# Designing a minibinder against Kingella AlpA

A tryptophan, the only aromatic residue in the binding site, sits between a leucine-rich helix and a threonine-rich loop of the target, the prophage CP4-57 regulatory protein (AlpA) from Kingella. All structures and binding effects described here are computed, not measured.

Target sequence: MQLTETTAQELIKRIEQLAQSQQKTWLSTLTEKSTTLLTTQDIAQLTNFSYHHTYTDIVARPDFPRPIKISKAGKGRECRRWIAGEVISYLKSLSKI

Starting three-helix binder: MSAKLLKKLRSFKSKRGLRKVFRLYRRAYRRVLRQVEQSLKDNREALKTADKETQKNIRQQLRFRQEVKRELQQDFRQVKAIVNQ

Modelled complex:
């Protein structure tokens, strides 16, 4: 039983590492010129905040870029998307660099 | 996938234990695969109405996410083959 639990955890960690490393690599290529669409989860990873904090505080700020709504995003699932360049520009404006 | 982890899977003495490992792994694999496939679908939909510059960025996103999907599926096939031998 102990061997089964640790082995399953190692396999699951591998899955999560693959998803996270490819996601982070892609996000690092975004610029203020990027027009791709980001989800709340993408923004959370970009800013290194939790999904909950991103959802409740970051994207709810009055000065945060306005979202585009994608219809049929699923029941109870967030349907908002943001233009990546606008998010990057906003984040840079906060750092005053 | 790491050769060390595959060797560990091959060293299981209990088929019951190995099948339990596979069930837990498969559940997580299916969850993450669905998330990656949804992201691909969203990006392909956005590509339909995008201008030329936006299309370039979307294709880059598609390449990254397609590679994640490919690696996940390759890993899954390796584990499944060991479990089923």
């Amino acid at each position: 039983m102990q061997l089964t639990e640790t082995t399953a955890q190692e396999l699951i960690k591998r899955i999560e590492q693959l998803a996270q490393s490819q996601q982070k690599t892609w996000l690092s290529t975004l610029t203020e010129k990027s027009t791709t669409l980001l989800t709340t989860q993408d923004i959370a990873q970009l800013t290194n905040f939790s999904y909950h904090h991103t959802y409740t505080d970051i994207v709810a700020r009055p000065d945060f870029p306005r979202p585009i709504k994608i219809s049929k995003a699923g029941k109870g699932r967030e349907c908002r998307r943001w233009i990546a360049g606008e998010v990057i520009s906003y984040l840079k404006s906060l750092s005053k660099i | 996938m790491s050769a060390k982890l595959l060797k560990k899977l091959r060293s299981f003495k209990s088929k019951r234990g190995l099948r339990k490992v596979f069930r837990l792994y498969r559940r997580a694999y299916r969850r993450v695969l669905r998330q990656v496939e949804q992201s691909l679908k969203d990006n392909r939909e956005a590509l339909k109405t995008a201008d030329k510059e936006t299309q370039k960025n979307i294709r880059q996103q598609l390449r990254f996410r397609q590679e994640v999907k490919r690696e996940l599926q390759q890993d899954f096939r390796q584990v499944k083959a060991i479990v089923n031998q």

Each candidate makes replacements in the parent, the best binder so far, and is compared with it.

## S39→E

Binder S39, in helix 2, has no steady target contact. With glutamate, computed binding stays about the same. E39 only grazes target Q41, probably too lightly to matter, and the parent stays.

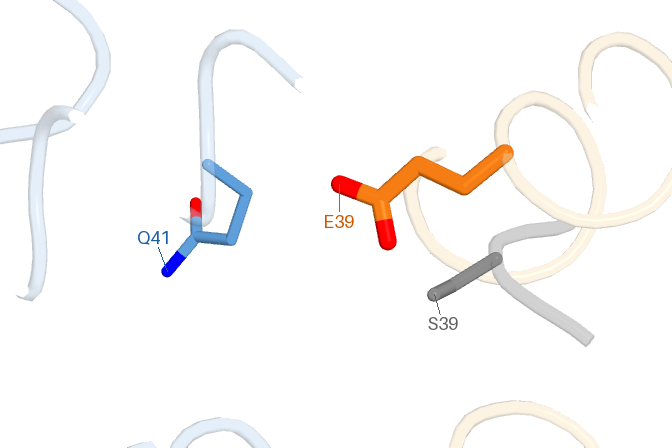
S39→E near target Q41, with the old side chain gray, the new one orange and target residues blue. These views use one predicted model apiece and draw its polar contacts as dashes; the description keeps to bonds found in a majority of the models.

## Q35→D

Binder Q35, also in helix 2, lacks a regular partner on the target. The candidate ranks level with the parent and is set aside. Aspartate finds no partner either, which may explain why the added charge is tolerated.

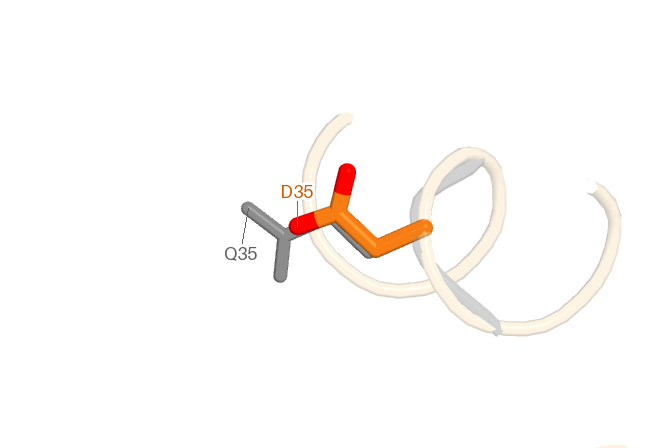
Q35→D, with the old binder laid onto the new pose and no target residue close enough to draw.

## G17→N/R31→L/E53→R/D75→G

Binder G17, R31 and E53 brush target T4, E16 and T35, respectively, while D75 in helix 3 forms a salt bridge with target R14. The candidate is expected to be a weaker binder and is dropped. It has no reliable pose. Glycine at 75 would remove the bridge and could loosen the helix, but its effect is not isolated.

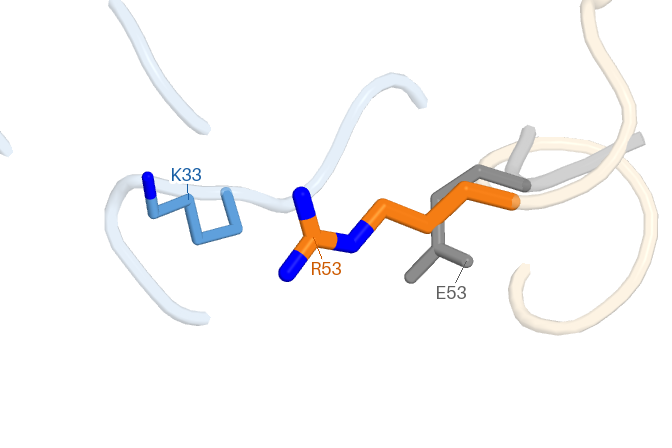
E53→R near target K33, with the variant laid onto the parent's pose.

## L9→I/F12→L/A28→F/E53→Q

Binder L9 in helix 1 lies against target T7 and L11, and the loop residue F12 covers target L3, T4 and T7. Binder A28 meets target I12, and E53 skims target T35. The result is a large predicted loss, so the parent stays. The new contacts are uncertain, but reshaping three nonpolar side chains may spoil the fit along the target's first helix.

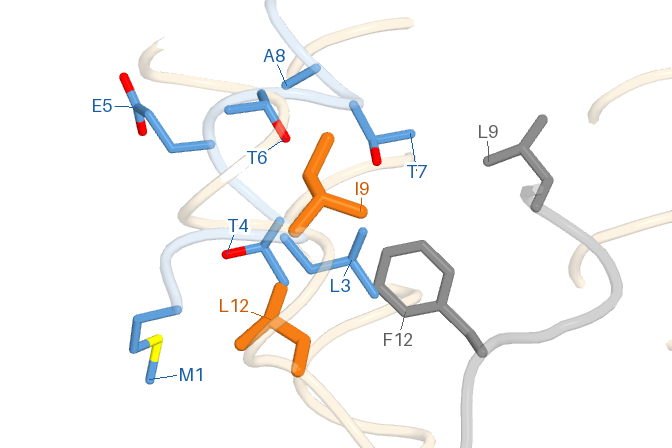
F12→L and L9→I, laid onto the parent's pose, near target residues including L3, T4 and T7.

## F12→A/D42→E/Q61→T/R65→L

Binder F12 covers the start of the target helix, and binder D42 pairs with target R81. In helix 3, Q61 touches target W26 and hydrogen-bonds to target T36, while R65 bonds to target Q23 and pairs with the target's own D42. Computed binding goes down, and nothing is kept. No dependable pose emerges; losing the aromatic surface of F12 is one plausible cause among several.

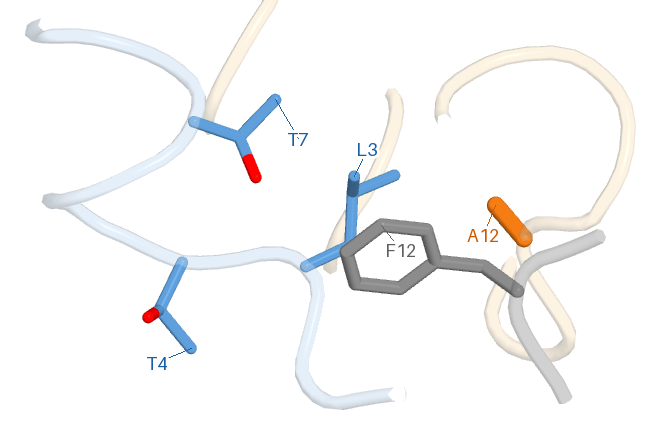
F12→A with target L3, T4 and T7.

## Y25→N

Binder Y25, in helix 2, rests on target L11 and I15. Asparagine is predicted to destabilize the complex, so tyrosine stays. Although the variant cannot be placed with confidence, a short polar side chain probably covers these hydrophobic residues less well than a ring does.

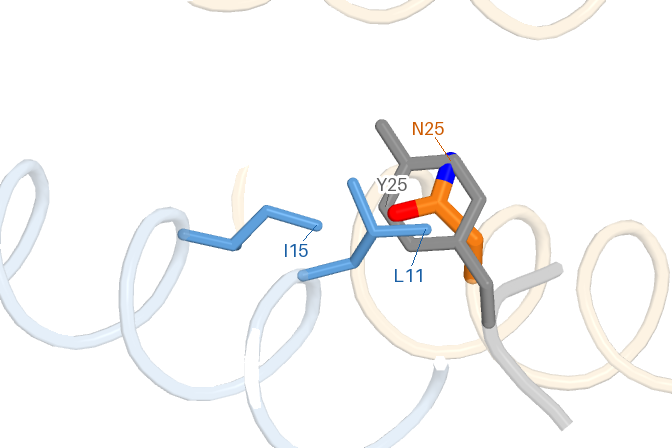
Y25→N with target L11 and I15.

## E71→M

Binder E71, in helix 3, leans on target L18. Computed binding is essentially unchanged, and the parent stays. Methionine keeps that contact, and binder M1 now reaches target R14. The carbon atoms of glutamate may already supply enough packing here.

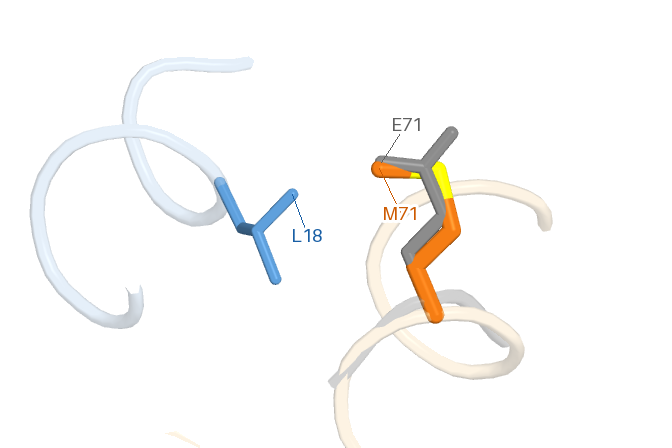
E71→M beside target L18, with the old binder laid onto the new pose.

## V32→L/F64→L/L72→F/V79→S

Binder V32 and L72 both contact target I15, F64 lies against target T25, W26 and T29, and V79 grazes target L11. The candidate ranks far worse and is discarded. Its pose is unresolved. Two larger side chains could crowd target I15, though the other replacements may contribute.

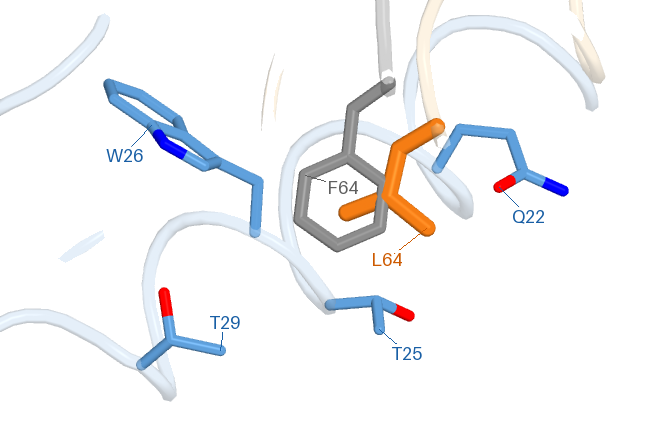
F64→L with target Q22, T25, W26 and T29.

## L24→I/S39→E/Q61→M/F64→T

In binder helix 2, L24 sits against target A8 and S39 has no steady partner. In helix 3, Q61 contacts target W26 and T36, and F64 covers target T25, W26 and T29. This candidate is expected to be a stronger binder and becomes the parent.

Binder I24 still meets target A8, M61 lightly touches target L37, T39 and R81, and E39 and T64 make no consistent contact. Binder T54 loses its hydrogen bond to target T35. These contacts do not explain the gain, and no single replacement can be credited.

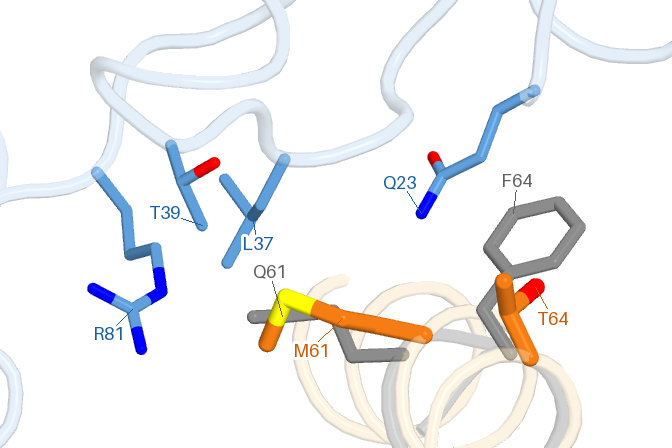
Q61→M and F64→T with target Q23, L37, T39 and R81, the old binder laid onto the new pose.

## I24→V/Q35→H/E71→I/D75→A

In the new parent, I24 contacts target A8, Q35 brushes target R77, E71 meets target L18, and D75 pairs with target R14. Computed binding goes down, so the parent stays.

V24 retains target A8, H35 has no steady partner, and I71 touches target L18 and Q22. A75 loses the salt bridge and only skims target L18. Binder K8 lets go of target L3 and T6, and binder L9 of target T7. Both candidates lacking D75 rank worse, which suggests, without proving, that its charge pair matters.

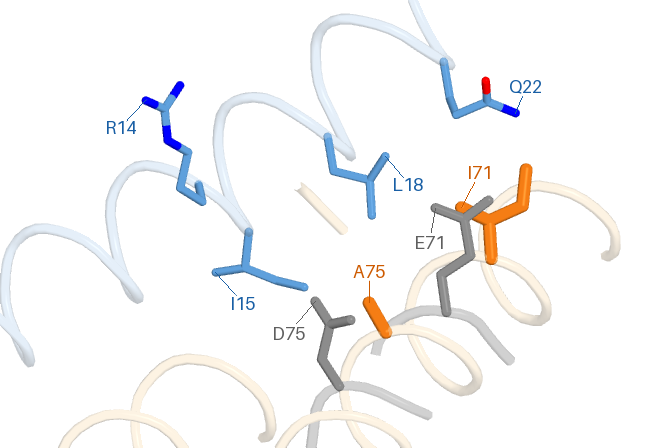
E71→I and D75→A with target R14, I15, L18 and Q22.

## A28→V

Binder A28, in helix 2, faces target I12. Valine brings a predicted loss and is not kept. It reaches target I15 as well as I12, but binder K8 and L9 lose the same contacts as in the previous candidate. A branched side chain may nudge the target helix away from binder helix 1.

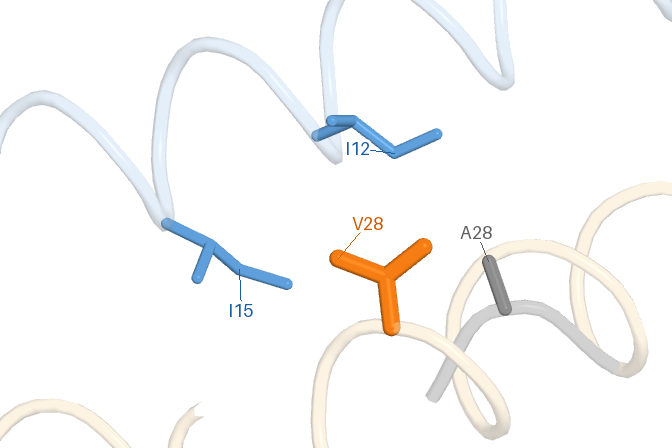
A28→V with target I12 and I15.

## N57→D

Binder N57, in helix 3, hydrogen-bonds to the backbone of target T35 and touches target L37. The candidate ranks about the same, leaving the parent in place. Aspartate keeps the backbone bond, adds a bond to target T35 and trades target L37 for T36, apparently an even exchange.

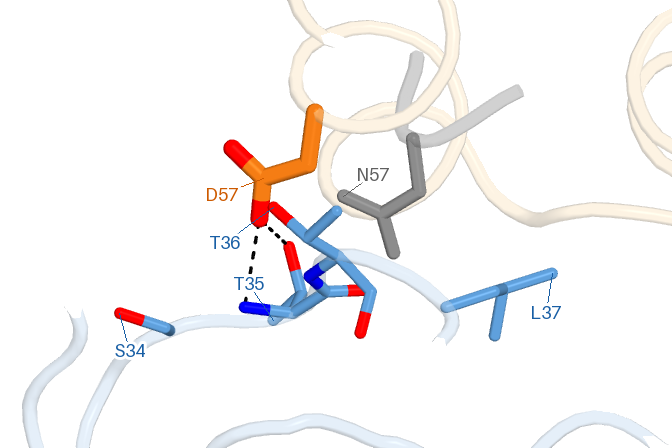
N57→D with target S34, T35, T36 and L37.

## L9→S/A28→M/A46→M/N57→S

Binder L9 contacts target T7 and L11, A28 meets target I12, A46 touches target I70, and N57 holds target T35 and L37. Computed binding falls sharply, and the candidate is dropped. With no trustworthy pose, the cause is uncertain. Still, every candidate that enlarges A28 ranks worse, and serine at 9 would give up hydrophobic packing.

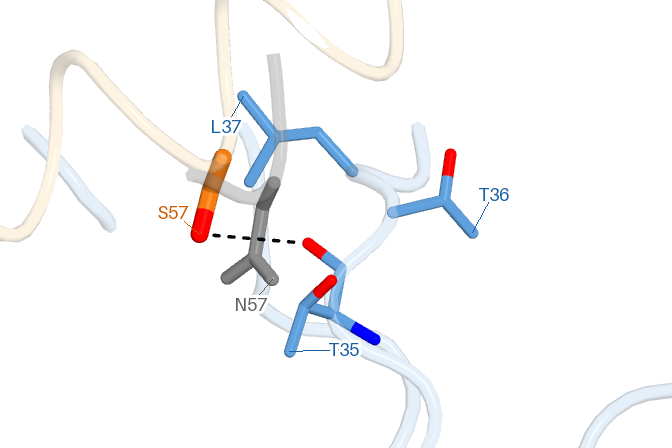
N57→S with target T35, T36 and L37.

## T54→N

Binder T54, early in helix 3, makes only glancing contact with target L37. Asparagine is predicted to stabilize the complex greatly, and this candidate becomes the parent.

N54 hydrogen-bonds to the backbone of target K33 and T35, bonds to the T35 side chain, and nestles against target S34 and T35. Binder D42 also gains contact with target I70, and binder M61 with target T36. An amide can both donate and accept hydrogen bonds, which likely suits a loop with exposed backbone groups.

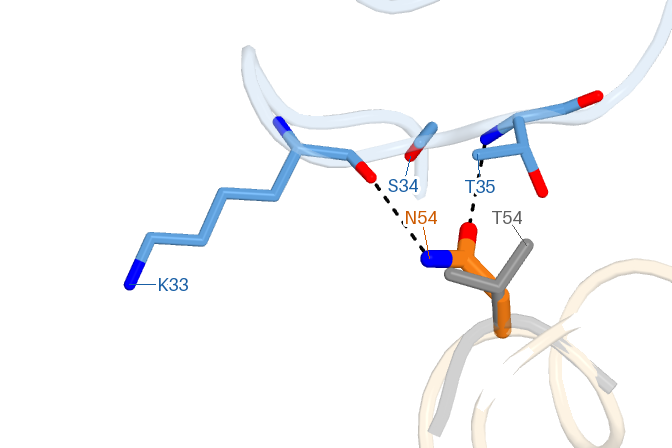
T54→N with target K33, S34 and T35, the old binder laid onto the new pose.

## I58→L

Binder I58, a helical turn from N54, rests on target T36. Leucine gives a large predicted loss, so isoleucine stays.

L58 still touches target T36, and binder N54, R65 and V68 gain contacts with target S34, W26 and Q22, respectively. In helix 2, however, E39 and D42 part from target T39 and I70, and N43 loses its bond to the backbone of target L37. The altered branching may shift the binder at the expense of helix 2.

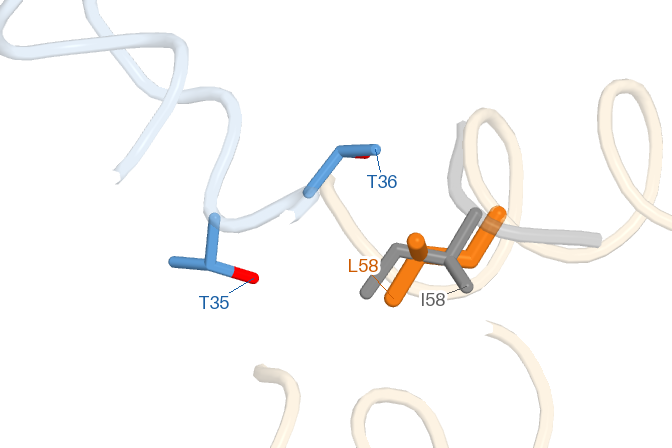
I58→L with target T35 and T36.

## E67→Q

Binder E67, in helix 3, makes no lasting target contact. There is no clear predicted gain or loss, and the parent stays. Glutamine is also unengaged, so this charge seems dispensable.

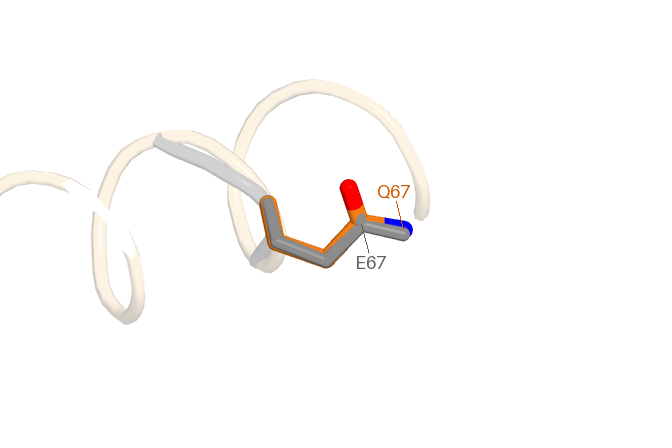
E67→Q, with no target residue near enough to draw.

## K56→R

Binder K56, in helix 3, has no steady target partner. Computed binding holds level, and the replacement is not adopted. Arginine keeps the charge and likewise finds no partner, the likely reason so little changes.

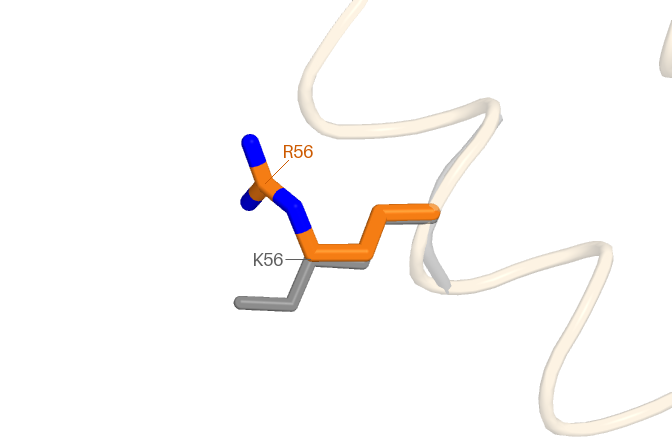
K56→R, with no target residue within drawing range.

## The resulting design

The best design carries L24→I/S39→E/T54→N/Q61→M/F64→T. It is expected to be a far stronger binder than the start, and its interface is predicted with confidence.

Final sequence: MSAKLLKKLRSFKSKRGLRKVFRIYRRAYRRVLRQVEQELKDNREALKTADKENQKNIRQMLRTRQEVKRELQQDFRQVKAIVNQ

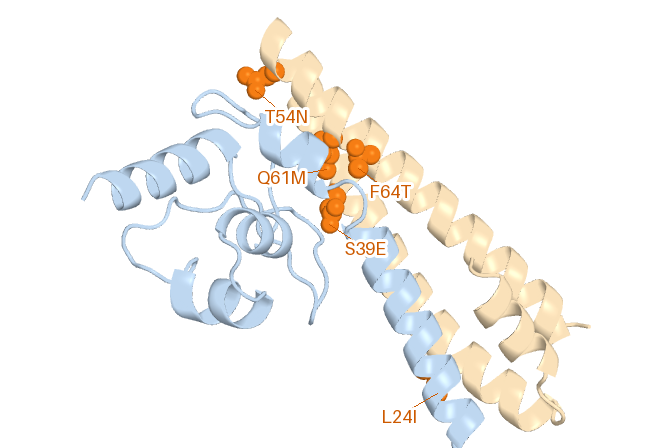
The final complex, with the target pale blue, the binder pale orange and side chains that differ from the start as orange spheres.

## What the predictions favor

Along the target's first helix, the predictions favor hydrophobic cover, with a large ring at binder position 25 and a small side chain at 28. Binder L9, F12, V32 and L72 extend that surface, and D75 supplies an acid for target R14, although these were only changed in combinations.

At the target's K33–L37 loop, they favor asparagine at binder position 54 for backbone hydrogen bonds and isoleucine at 58 against target T36. Target W26 appears not to need an aromatic partner, since binder Q60, M61 and T64 contact it in the final model.

Binder positions 35, 39, 56, 57, 67 and 71 tolerate the single replacements tried. The changes to avoid are a short polar residue at 25, added bulk at 28, leucine at 58 and, less certainly, removal of the acid at 75.